A phenylalanine on a helix gives this site its character: a broad aromatic face with polar and acidic neighbors, close to the exposed edge of a β-strand. It belongs to DNA recombination-mediator protein A from a member of the Sphingobacteriaceae, and the chain shown may be only one domain of the protein. This family is known for helping load recombinase onto single-stranded DNA.

The target chain: MTIGITGHQKLPDGSGLEWLRGGLISGIKDFKSIIYAYSSLAVGADQLFAKTVLQMSIDLIAVIPCLHYEKTFKGADQNSYFEMLSKCKTIETLDFSEPSEVAFFSAGKQVVVKSDVLFAIWDGNQAKGLGGTGDVVQYALSLKKTVVHLNPISRMKIIHN

The starting binder, a 63-residue minibinder: QQRATTLDFRGLKALLARLARLARRRARRSGGEDDDEEDEEFRRLLQEFLREFRREVRRQRRR

Predicted structure:
């Protein structure tokens, strides 16, 4: 089976971050025979998930939304992006020439399509723009994918089938 | 429907590994330490990687 990630780019610090780490590890262990994990390696949820699955020895596949995606990362975040990219089993890239909300949403939808189970680090609020975390979760539910919702505000894990 | 292209990056592996090593070294530098030569090497390798990455994307799409 395969797993994937969607979630916020701004994550809590301290105990909230530790809760998210524990929730990811625990949630991933609930599923057996995981062959691939999919992430677009964005700052926040995507990279936390990527680091977690690599530490669990799960093969990571990058879903890169566009050319020039590396230019959206700043400072240490760009270093982290390339480090994780170097550890991927393979790279999938979408046919967009530059960063955009449409490219990012399309990458989120590709992650959903490739995944049997979607992990969502999501506060439960409606997306402010096109292709936010809520839009990706709604897309996954419309395809009847299993969603493991980790809410960093309530600190609750809920599984939607 | 947006196409996803899977890259065969065995030919890019050495460049990406070198770039990732430099990225890790740069990340380990505490905030007051400059290394212009290391940053220049990172920039040069990044440009080389991006050229080969784009070439590989085009090659896979012609299949």
């Amino acid at each position: 089976m395969t797993i994937g990630i969607t979630g916020h780019q701004k994550l809590p610090d301290g105990s909230g971050l530790e809760w998210l780490r524990g929730g990811l590890i625990s949630g991933i262990k609930d599923f057996k025979s995981i062959i691939y994990a999919y992430s677009s390696l964005a700052v926040g949820a995507d990279q936390l998930f990527a680091k977690t699955v690599l530490q669990m020895s799960i093969d990571l596949i990058a879903v890169i939304p566009c050319l020039h995606y590396e230019k959206t990362f700043k400072g240490a975040d760009q270093n982290s992006y390339f480090e994780m990219l170097s550890k991927c089993k393979t790279i999938e890239t979408l046919d967009f020439s530059e960063p955009s909300e449409v490219a990012f949403f399309s990458a989120g939808k590709q992650v959903v399509v490739k995944s049997d189970v979607l992990f969502a680090i999501w506060d439960g609020n409606q997306a402010k723009g096109l292709g936010g975390t809520g839009d990706v979760v709604q897309y996954a539910l419309s395809l009847k994918k299993t969603v493991v919702h980790l809410n960093p505000i309530s600190r609750m894990k809920i599984i939607h089938n | 429907q947006q196409r996803a292209t899977t890259l065969d990056f065995r030919g890019l592996k050495a460049l990406l590994a070198r770039l990732a090593r430099l990225a890790r070294r740069r990340a380990r530098r505490s905030g007051g330490e400059d290394d212009d030569e290391e940053d220049e090497e990172f920039r040069r390798l990044l440009q080389e990687f991006l050229r080969e990455f784009r070439r590989e994307v085009r090659r896979q799409r012609r299949r």

That phenylalanine is the target's F82. Around it on the helices lie N79, E83, L85 and S86, with E70 nearby. The strand edge runs through T90, I91, E92, T93 and L94, then leads into D95 and F96. The binder meets this surface with an N-terminal strand and two helices. In the starting model, its L19, F42, L46 and F49 surround F82, its T5 and L7 pair backbone to backbone with T93 and I91, and its R24 and R61 form salt bridges with E83 and D95. All structures and all verdicts on binding here are a model's predictions; nothing has been tested in the lab.

The first round makes two mutations in helix 2: F to Y at position 53 and R to M at position 61. The pair is predicted to be strongly beneficial, and it becomes the current lead. F53 only grazes the target's L67, I91 and T93, whereas Y53 hydrogen-bonds to T93 and rests against it. R61 gives up its salt bridge with D95, though M61 still touches that residue. A likely contributor is the tyrosine's hydroxyl, which adds polarity beside a threonine, but the two mutations are not separated.

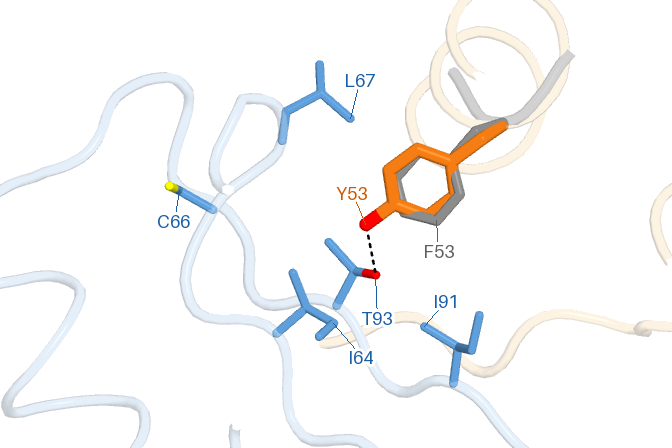
F to Y at position 53 beside the target's L67, I91 and T93, with the old side chain in gray, the new one in orange and target residues in blue. Here and below, any dashes link polar atoms that lie close in one sampled model; the text goes by what most predictions agree on, which may be fewer bonds.

The next round combines L to K at position 7, F to L at position 42, L to I at position 50 and Y to F at position 53. By the model, this version is far less likely to bind, so the current lead stays. In the lead, L7 lies against I91, L50 meets E70 and Y53 bonds to T93. The model finds no reliable placement for the mutant, so there are no new contacts to compare. One plausible problem is K7, which puts a charge where a greasy side chain met isoleucine.

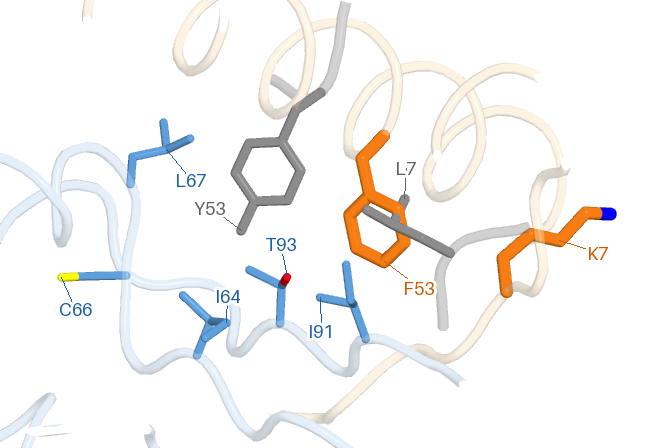
Y to F at position 53 and L to K at position 7, near the target's L67, I91 and T93.

Now A becomes Q at position 4, on the binder's strand, and Y becomes H at position 53. The double mutant scores far below the current lead, which is kept. Yet some contacts look richer: Q4 still touches L94 and adds a hydrogen bond to Q110, while H53 keeps a hydrogen bond to T93 and also reaches L67. The losses are nearby, where R54 no longer pairs with E70 and R58 leaves L67. Losing that charge pairing may matter more than the new polar contact.

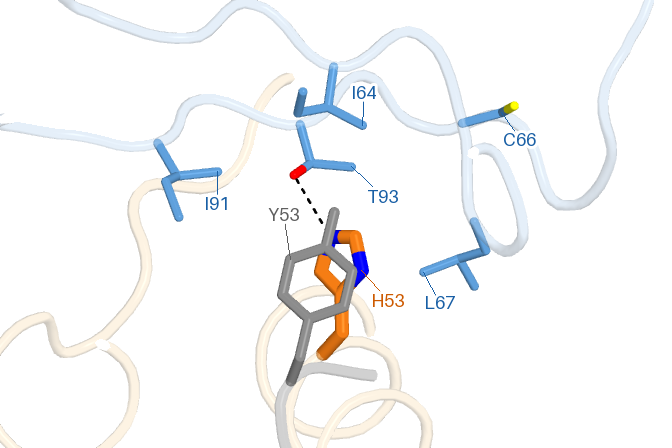
Y to H at position 53, with the target's L67, I91 and T93.

Two neighbors in helix 2 change next: V to P at position 57 and R to F at position 58. A large predicted loss follows, and the current lead is retained. V57 normally sits against L67 and T93, and R58 also rests on L67. With the mutations, the binder has no dependable pose. Proline is a poor fit for the middle of a helix, which probably explains at least part of the damage.

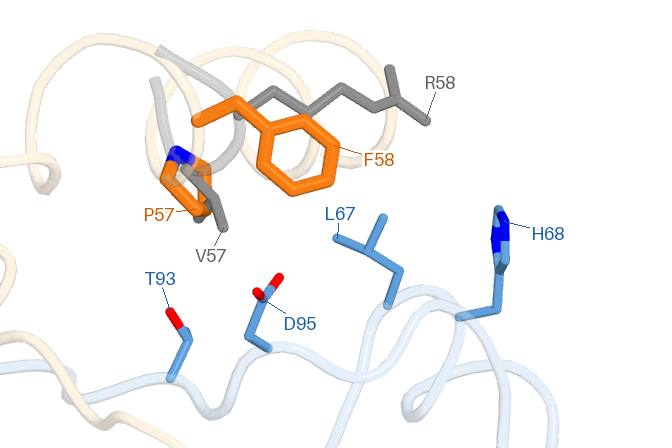
V to P at position 57 and R to F at position 58, near the target's L67, T93 and D95.

This round carries four mutations: Q to F at position 2, A to N at position 23, A to S at position 27 and R to Q at position 54. Together they are predicted to be highly deleterious, and the lead does not change. Q2 had touched L94 and F96 while its side chain hydrogen-bonded to the backbone of D95; A23 sat on N79; R54 held E70 through a salt bridge and H68 through a hydrogen bond. The mutant's pose is too uncertain to read. Q54 has no charge to offer E70, a reasonable but unisolated suspect.

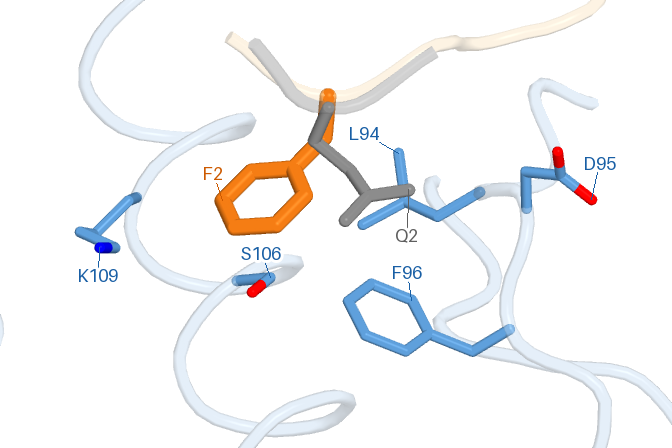
Q to F at position 2, close to the target's L94, D95 and F96.

In helix 1, F becomes L at position 9 and L becomes I at position 19. The result is predicted to be neutral, so the current lead carries on unchanged. F9 has no steady contact in the lead, while L9 settles against I91. At position 19, isoleucine touches F82 just as leucine did. Both swaps exchange one hydrophobic side chain for another, which probably accounts for the small effect.

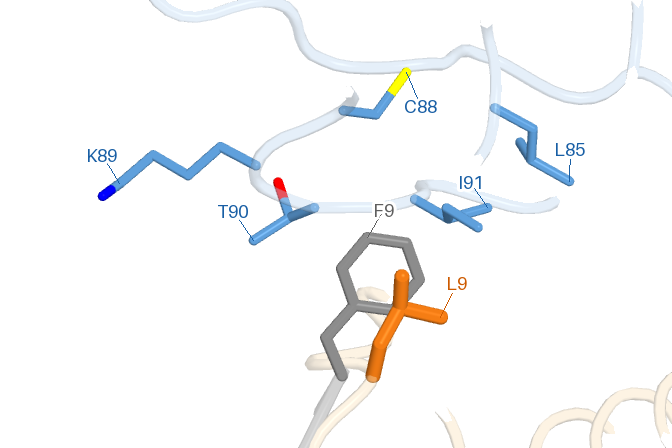
F to L at position 9, near the target's K89, T90 and I91.

The following set is T to W at position 5, F to L at position 9, L to A at position 46 and R to Q at position 58. It is expected to reduce affinity greatly, and the lead is not replaced. W5 preserves the backbone pairing with T93, L9 again meets I91, and A46 still touches F82. What disappears is the contact with L67, from both R58 and R54. The smaller A46 may also cover F82 less well, but the contacts do not show which mutation does the harm.

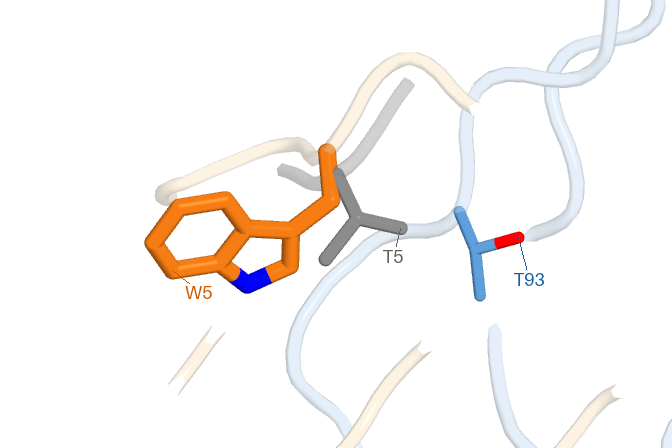
T to W at position 5, beside the target's T93.

Here A changes to N at position 20, A to H at position 27, R to F at position 58 and M to W at position 61. The combination scores far below the current lead, which remains in place. A20 lies lightly near F82, E83 and S86; R58 covers L67; M61 touches D95. None of these contacts can be followed into the mutant, because its pose is not trustworthy. Tryptophan is much larger than methionine and could crowd the D95 corner, though any of the four might be responsible.

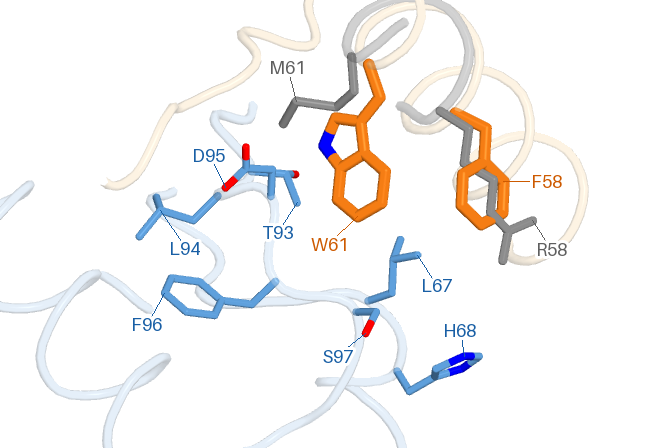
M to W at position 61 and R to F at position 58, around the target's L67, L94 and D95.

Next come T to S at position 5 and F to H at position 42. The model sees this pair as far less likely to bind, and the current lead stands. S5 now pairs its backbone with D95 instead of T93, and H42 lightly meets E83 instead of Q78, N79 and F82. Elsewhere, R24 loses its packing against E83, R26 its hydrogen bond to N79, and Y53 its packing against T93. The likeliest reading is that the whole binder has shifted, not that one contact has failed.

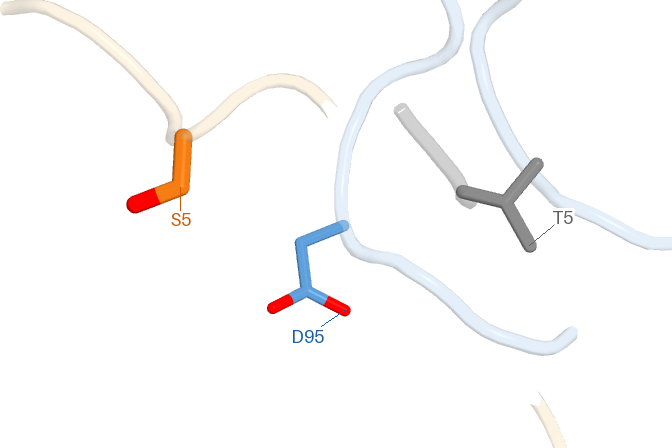
T to S at position 5 near the target's D95, with the old binder laid onto the new pose.

This round pairs R to Q at position 26 with L to A at position 46. A clear predicted loss results, less severe than many of the others, and the lead is kept. Q26 retains the hydrogen bond to N79, and A46 retains a contact with F82. Even neighboring contacts increase, with A20 reaching E83 and L50 reaching F82. The list of contacts therefore does not explain the drop, although alanine's smaller hydrophobic surface against F82 is a fair guess.

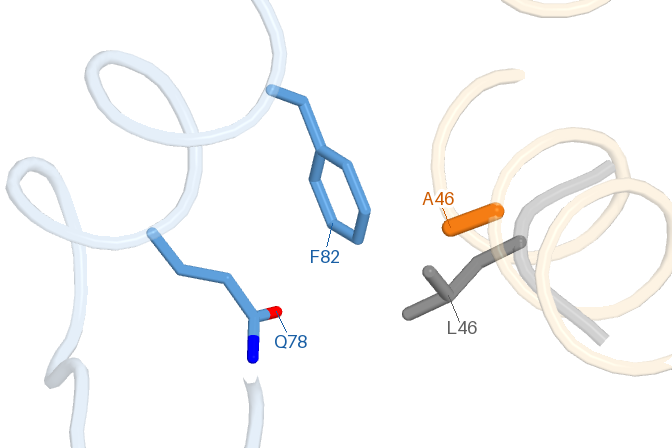
L to A at position 46, near the target's Q78 and F82.

A to V at position 20 in helix 1 is joined by L to K at position 46 in helix 2. This pair scores above the current lead and replaces it. A20 only brushed F82, E83 and S86, while V20 sits firmly on F82 and E83. K46 still lies along F82 and adds a hydrogen bond to Q78. Some contacts are lost, including the hydrogen bond from R26 to N79. Valine's extra bulk against the phenylalanine plausibly helps, but the share owed to each mutation is unknown.

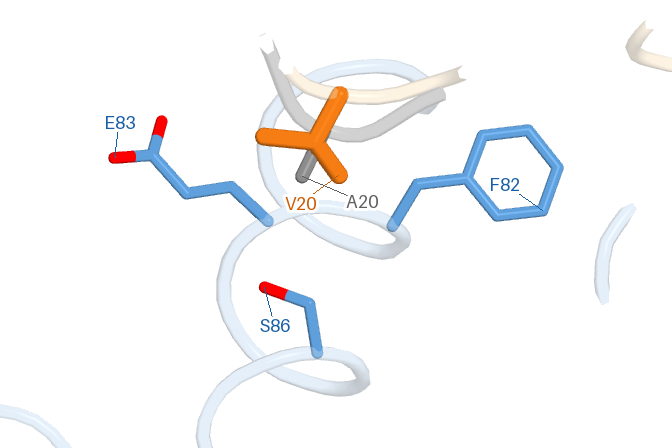
A to V at position 20, against the target's F82 and E83.

Attention moves to the N-terminal segment, with T to N at position 6 and L to V at position 7. The change is predicted to be neutral, and the current lead continues. N6 trades T6's contact with T90 for loose brushes with T90, I91 and E92. V7 keeps the backbone pairing with I91 but loses the side-chain packing there. Since valine is still hydrophobic, the swap is mild, and the preserved pairing may be what holds this stretch.

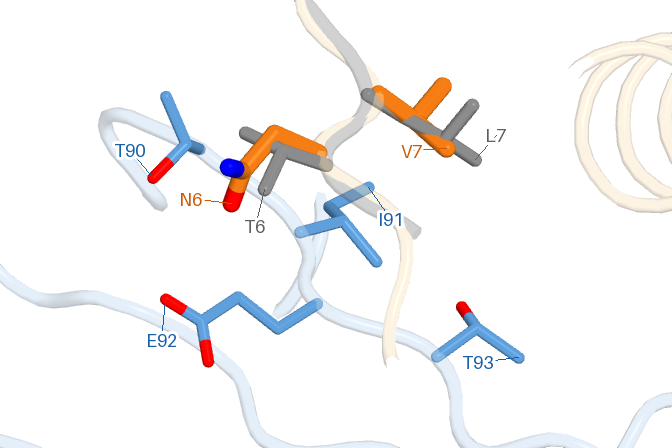
L to V at position 7 and T to N at position 6, along the target's T90, I91 and E92.

Position 23 now goes from A to S, and position 53 from Y to L. Predicted affinity falls sharply, so the lead is unchanged. A23 had rested on N79, while Y53 touched L67 and T93 and hydrogen-bonded to T93. No stable arrangement emerges for the mutant. Leucine has neither an aromatic ring nor a hydroxyl, so it cannot replace tyrosine's bond to T93; that is a probable cause, with A23S not ruled out.

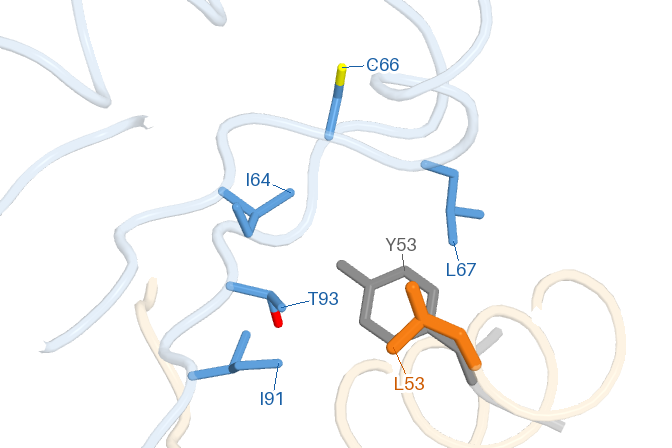
Y to L at position 53, with the target's L67, I91 and T93.

Four mutations arrive together: R to Y at position 3, K to L at position 13, L to T at position 50 and R to L at position 54. They are expected to reduce affinity heavily, and the current lead holds. In it, the side chain of K13 hydrogen-bonds to the backbone of C88 and K89, L50 meets E70 and F82, and R54 combines contacts with L67 and H68 with a salt bridge to E70. The mutant has no pose firm enough to compare. Removing the positive charges at 13 and 54 probably costs polar contacts, though the blame cannot be divided.

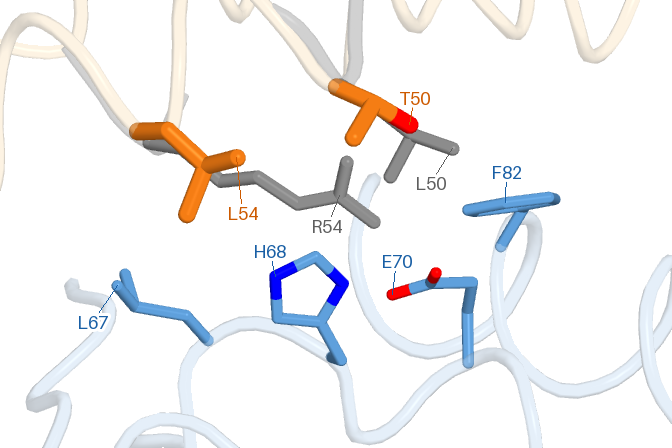
R to L at position 54 and L to T at position 50, near the target's L67, H68, E70 and F82, with the variant laid onto the earlier design's pose.

Helix 2 receives F to T at position 42 and R to H at position 54. By the model, this is a severe loss, and the lead survives. H54 still touches L67 and H68, but R54's hydrogen bonds and its salt bridge with E70 are gone. T42 has no steady contact where F42 had a faint one with N79. K46 gains a hydrogen bond to N79, yet V20 comes away from F82 and A23 from N79. Histidine's weaker positive charge may be part of the reason.

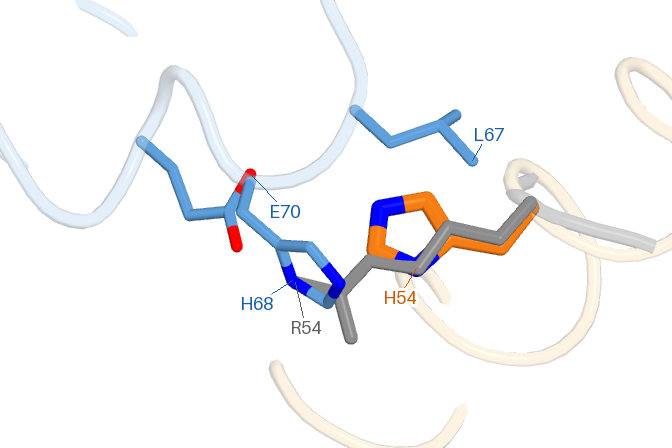
R to H at position 54, facing the target's L67, H68 and E70.

At the N-terminus, Q becomes P at position 2 and A becomes V at position 4. Overall the pair is predicted to be neutral, and the current lead is not replaced. P2 loses the hydrogen bond to the backbone of D95 but stays on L94 and F96 and adds S106. V4 turns a glancing touch into real packing on E92, L94 and Q110. F9 also meets I91, while K13 loses its bond to K89. A gain in hydrophobic contact may be offsetting the lost polar ones.

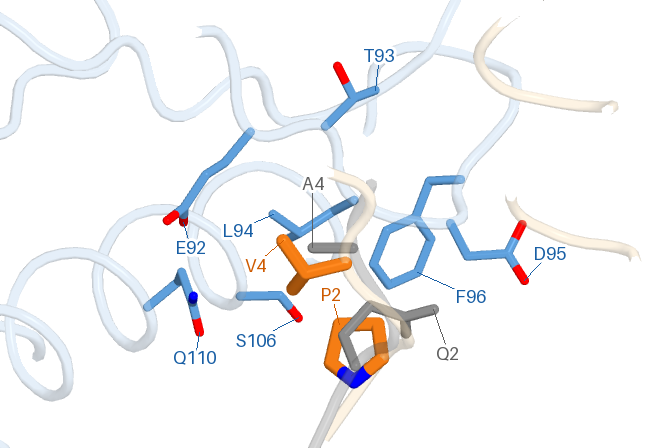
Q to P at position 2 and A to V at position 4, near the target's E92, L94, D95 and F96.

The mutations are now Q to K at position 1, T to A at position 6, K to F at position 13 and L to Y at position 16. This set is predicted to be strongly deleterious, leaving the lead as it was. Q1 had no steady contact to lose, but T6 touched T90, K13 bonded to the backbone of C88 and K89, and L16 lay on F82, L85 and S86. The mutant cannot be placed with any certainty. Phenylalanine at 13 cannot make lysine's hydrogen bonds, one possible factor among several.

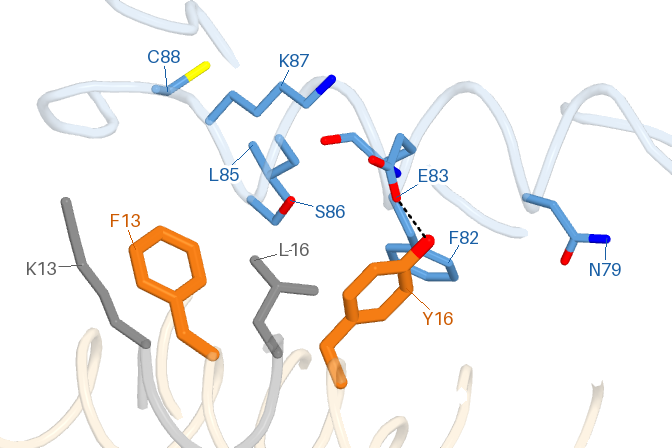
L to Y at position 16 and K to F at position 13, around the target's F82, L85, K87 and C88.

V to E at position 20 is tried along with R to K at position 54. The double mutant falls far below the current lead, which is retained. V20 had covered F82 and E83, and R54 had engaged L67, H68 and E70. Neither set of contacts can be traced in the mutant, whose pose is unsettled. E20 would bring a negative charge toward the target's own E83, a likely source of trouble; K54 keeps its positive charge, but its effect is not isolated.

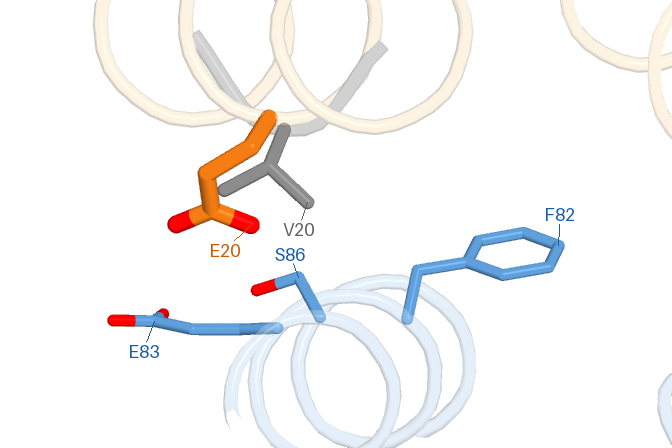
V to E at position 20, near the target's F82, E83 and S86, with the variant laid onto the earlier design's pose.

Q to P at position 2 and A to V at position 4 return, now with T to V at position 5 and L to A at position 50. The four together are predicted to be beneficial, and they become the current lead. V4 again packs on E92, L94 and Q110, P2 stays on F96, and V5 keeps the backbone pairing with T93. A50 barely reaches E70, but F49 moves onto it, while L7 gains T93 and F9 gains I91. Because the first two mutations alone were neutral, the improvement seems to need T5V, L50A or both; the smaller A50 may let its neighbors settle closer.

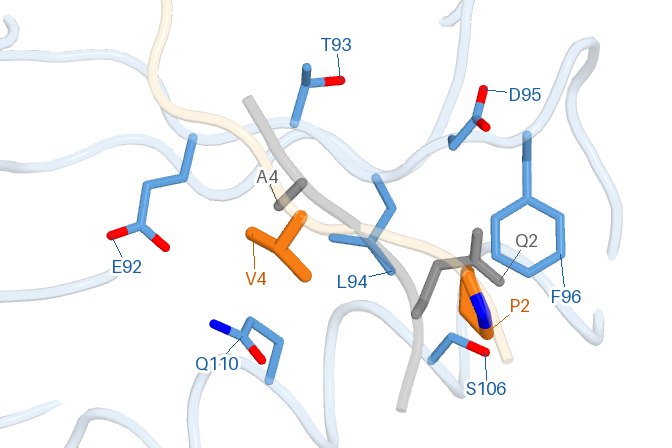
Q to P at position 2 and A to V at position 4, beside the target's E92, L94, F96 and Q110.

This lead is the overall best, and it scores far above the starting design. It differs at eight positions: P2, V4, V5, V20, K46, A50, Y53 and M61.

The final binder: QPRVVTLDFRGLKALLARLVRLARRRARRSGGEDDDEEDEEFRRLKQEFAREYRREVRRQMRR

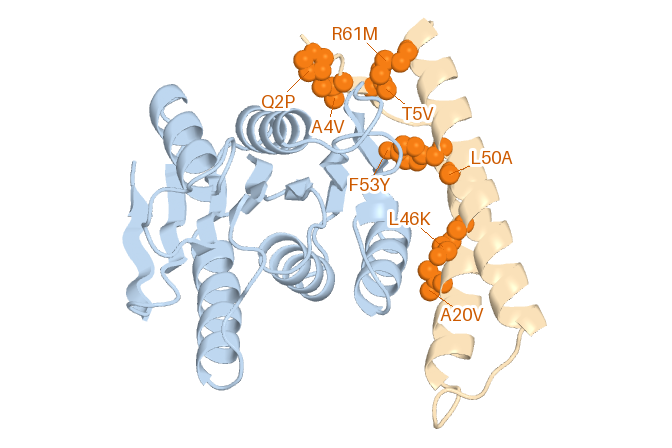
The whole final complex, with the target in pale blue, the binder in pale orange and the side chains that differ from the start as orange spheres.

What does this target want from a binder? Around F82, the predictions favor hydrophobic cover from helix 1, with L16, L19 and V20 in the final model. Position 20 suits a compact hydrophobic residue; the sets carrying N or E there both fail badly. Position 19 tolerates isoleucine. From helix 2, F49 adds cover, and K46 pairs a long chain along F82 with a polar end for Q78. Alanine at 46 appears only in losing sets.

Along the strand edge, the predictions favor keeping the backbone pairing of V5 with T93 and L7 with I91. Valine works at 5 within the final set, while the sets with W or S lose heavily. Position 7 accepts valine, but lysine is a risk. V4 suits the patch around L94, and P2 is acceptable beside F96, though neither helps measurably as a pair alone.

At L67 and T93, tyrosine is the favored residue at 53: F, H and L all occur in much weaker sets. V57 supports the same patch, and proline there is best avoided. Arginine at 54 looks worth keeping, since every set that replaces it fares far worse, although its salt bridge with E70 is absent from the final model. Near E83, R24 supplies a matching positive charge. M61 is good enough beside D95, so a salt bridge there does not seem essential.

Most of these lessons come from mutations made together, so they are best treated as leanings to test one position at a time.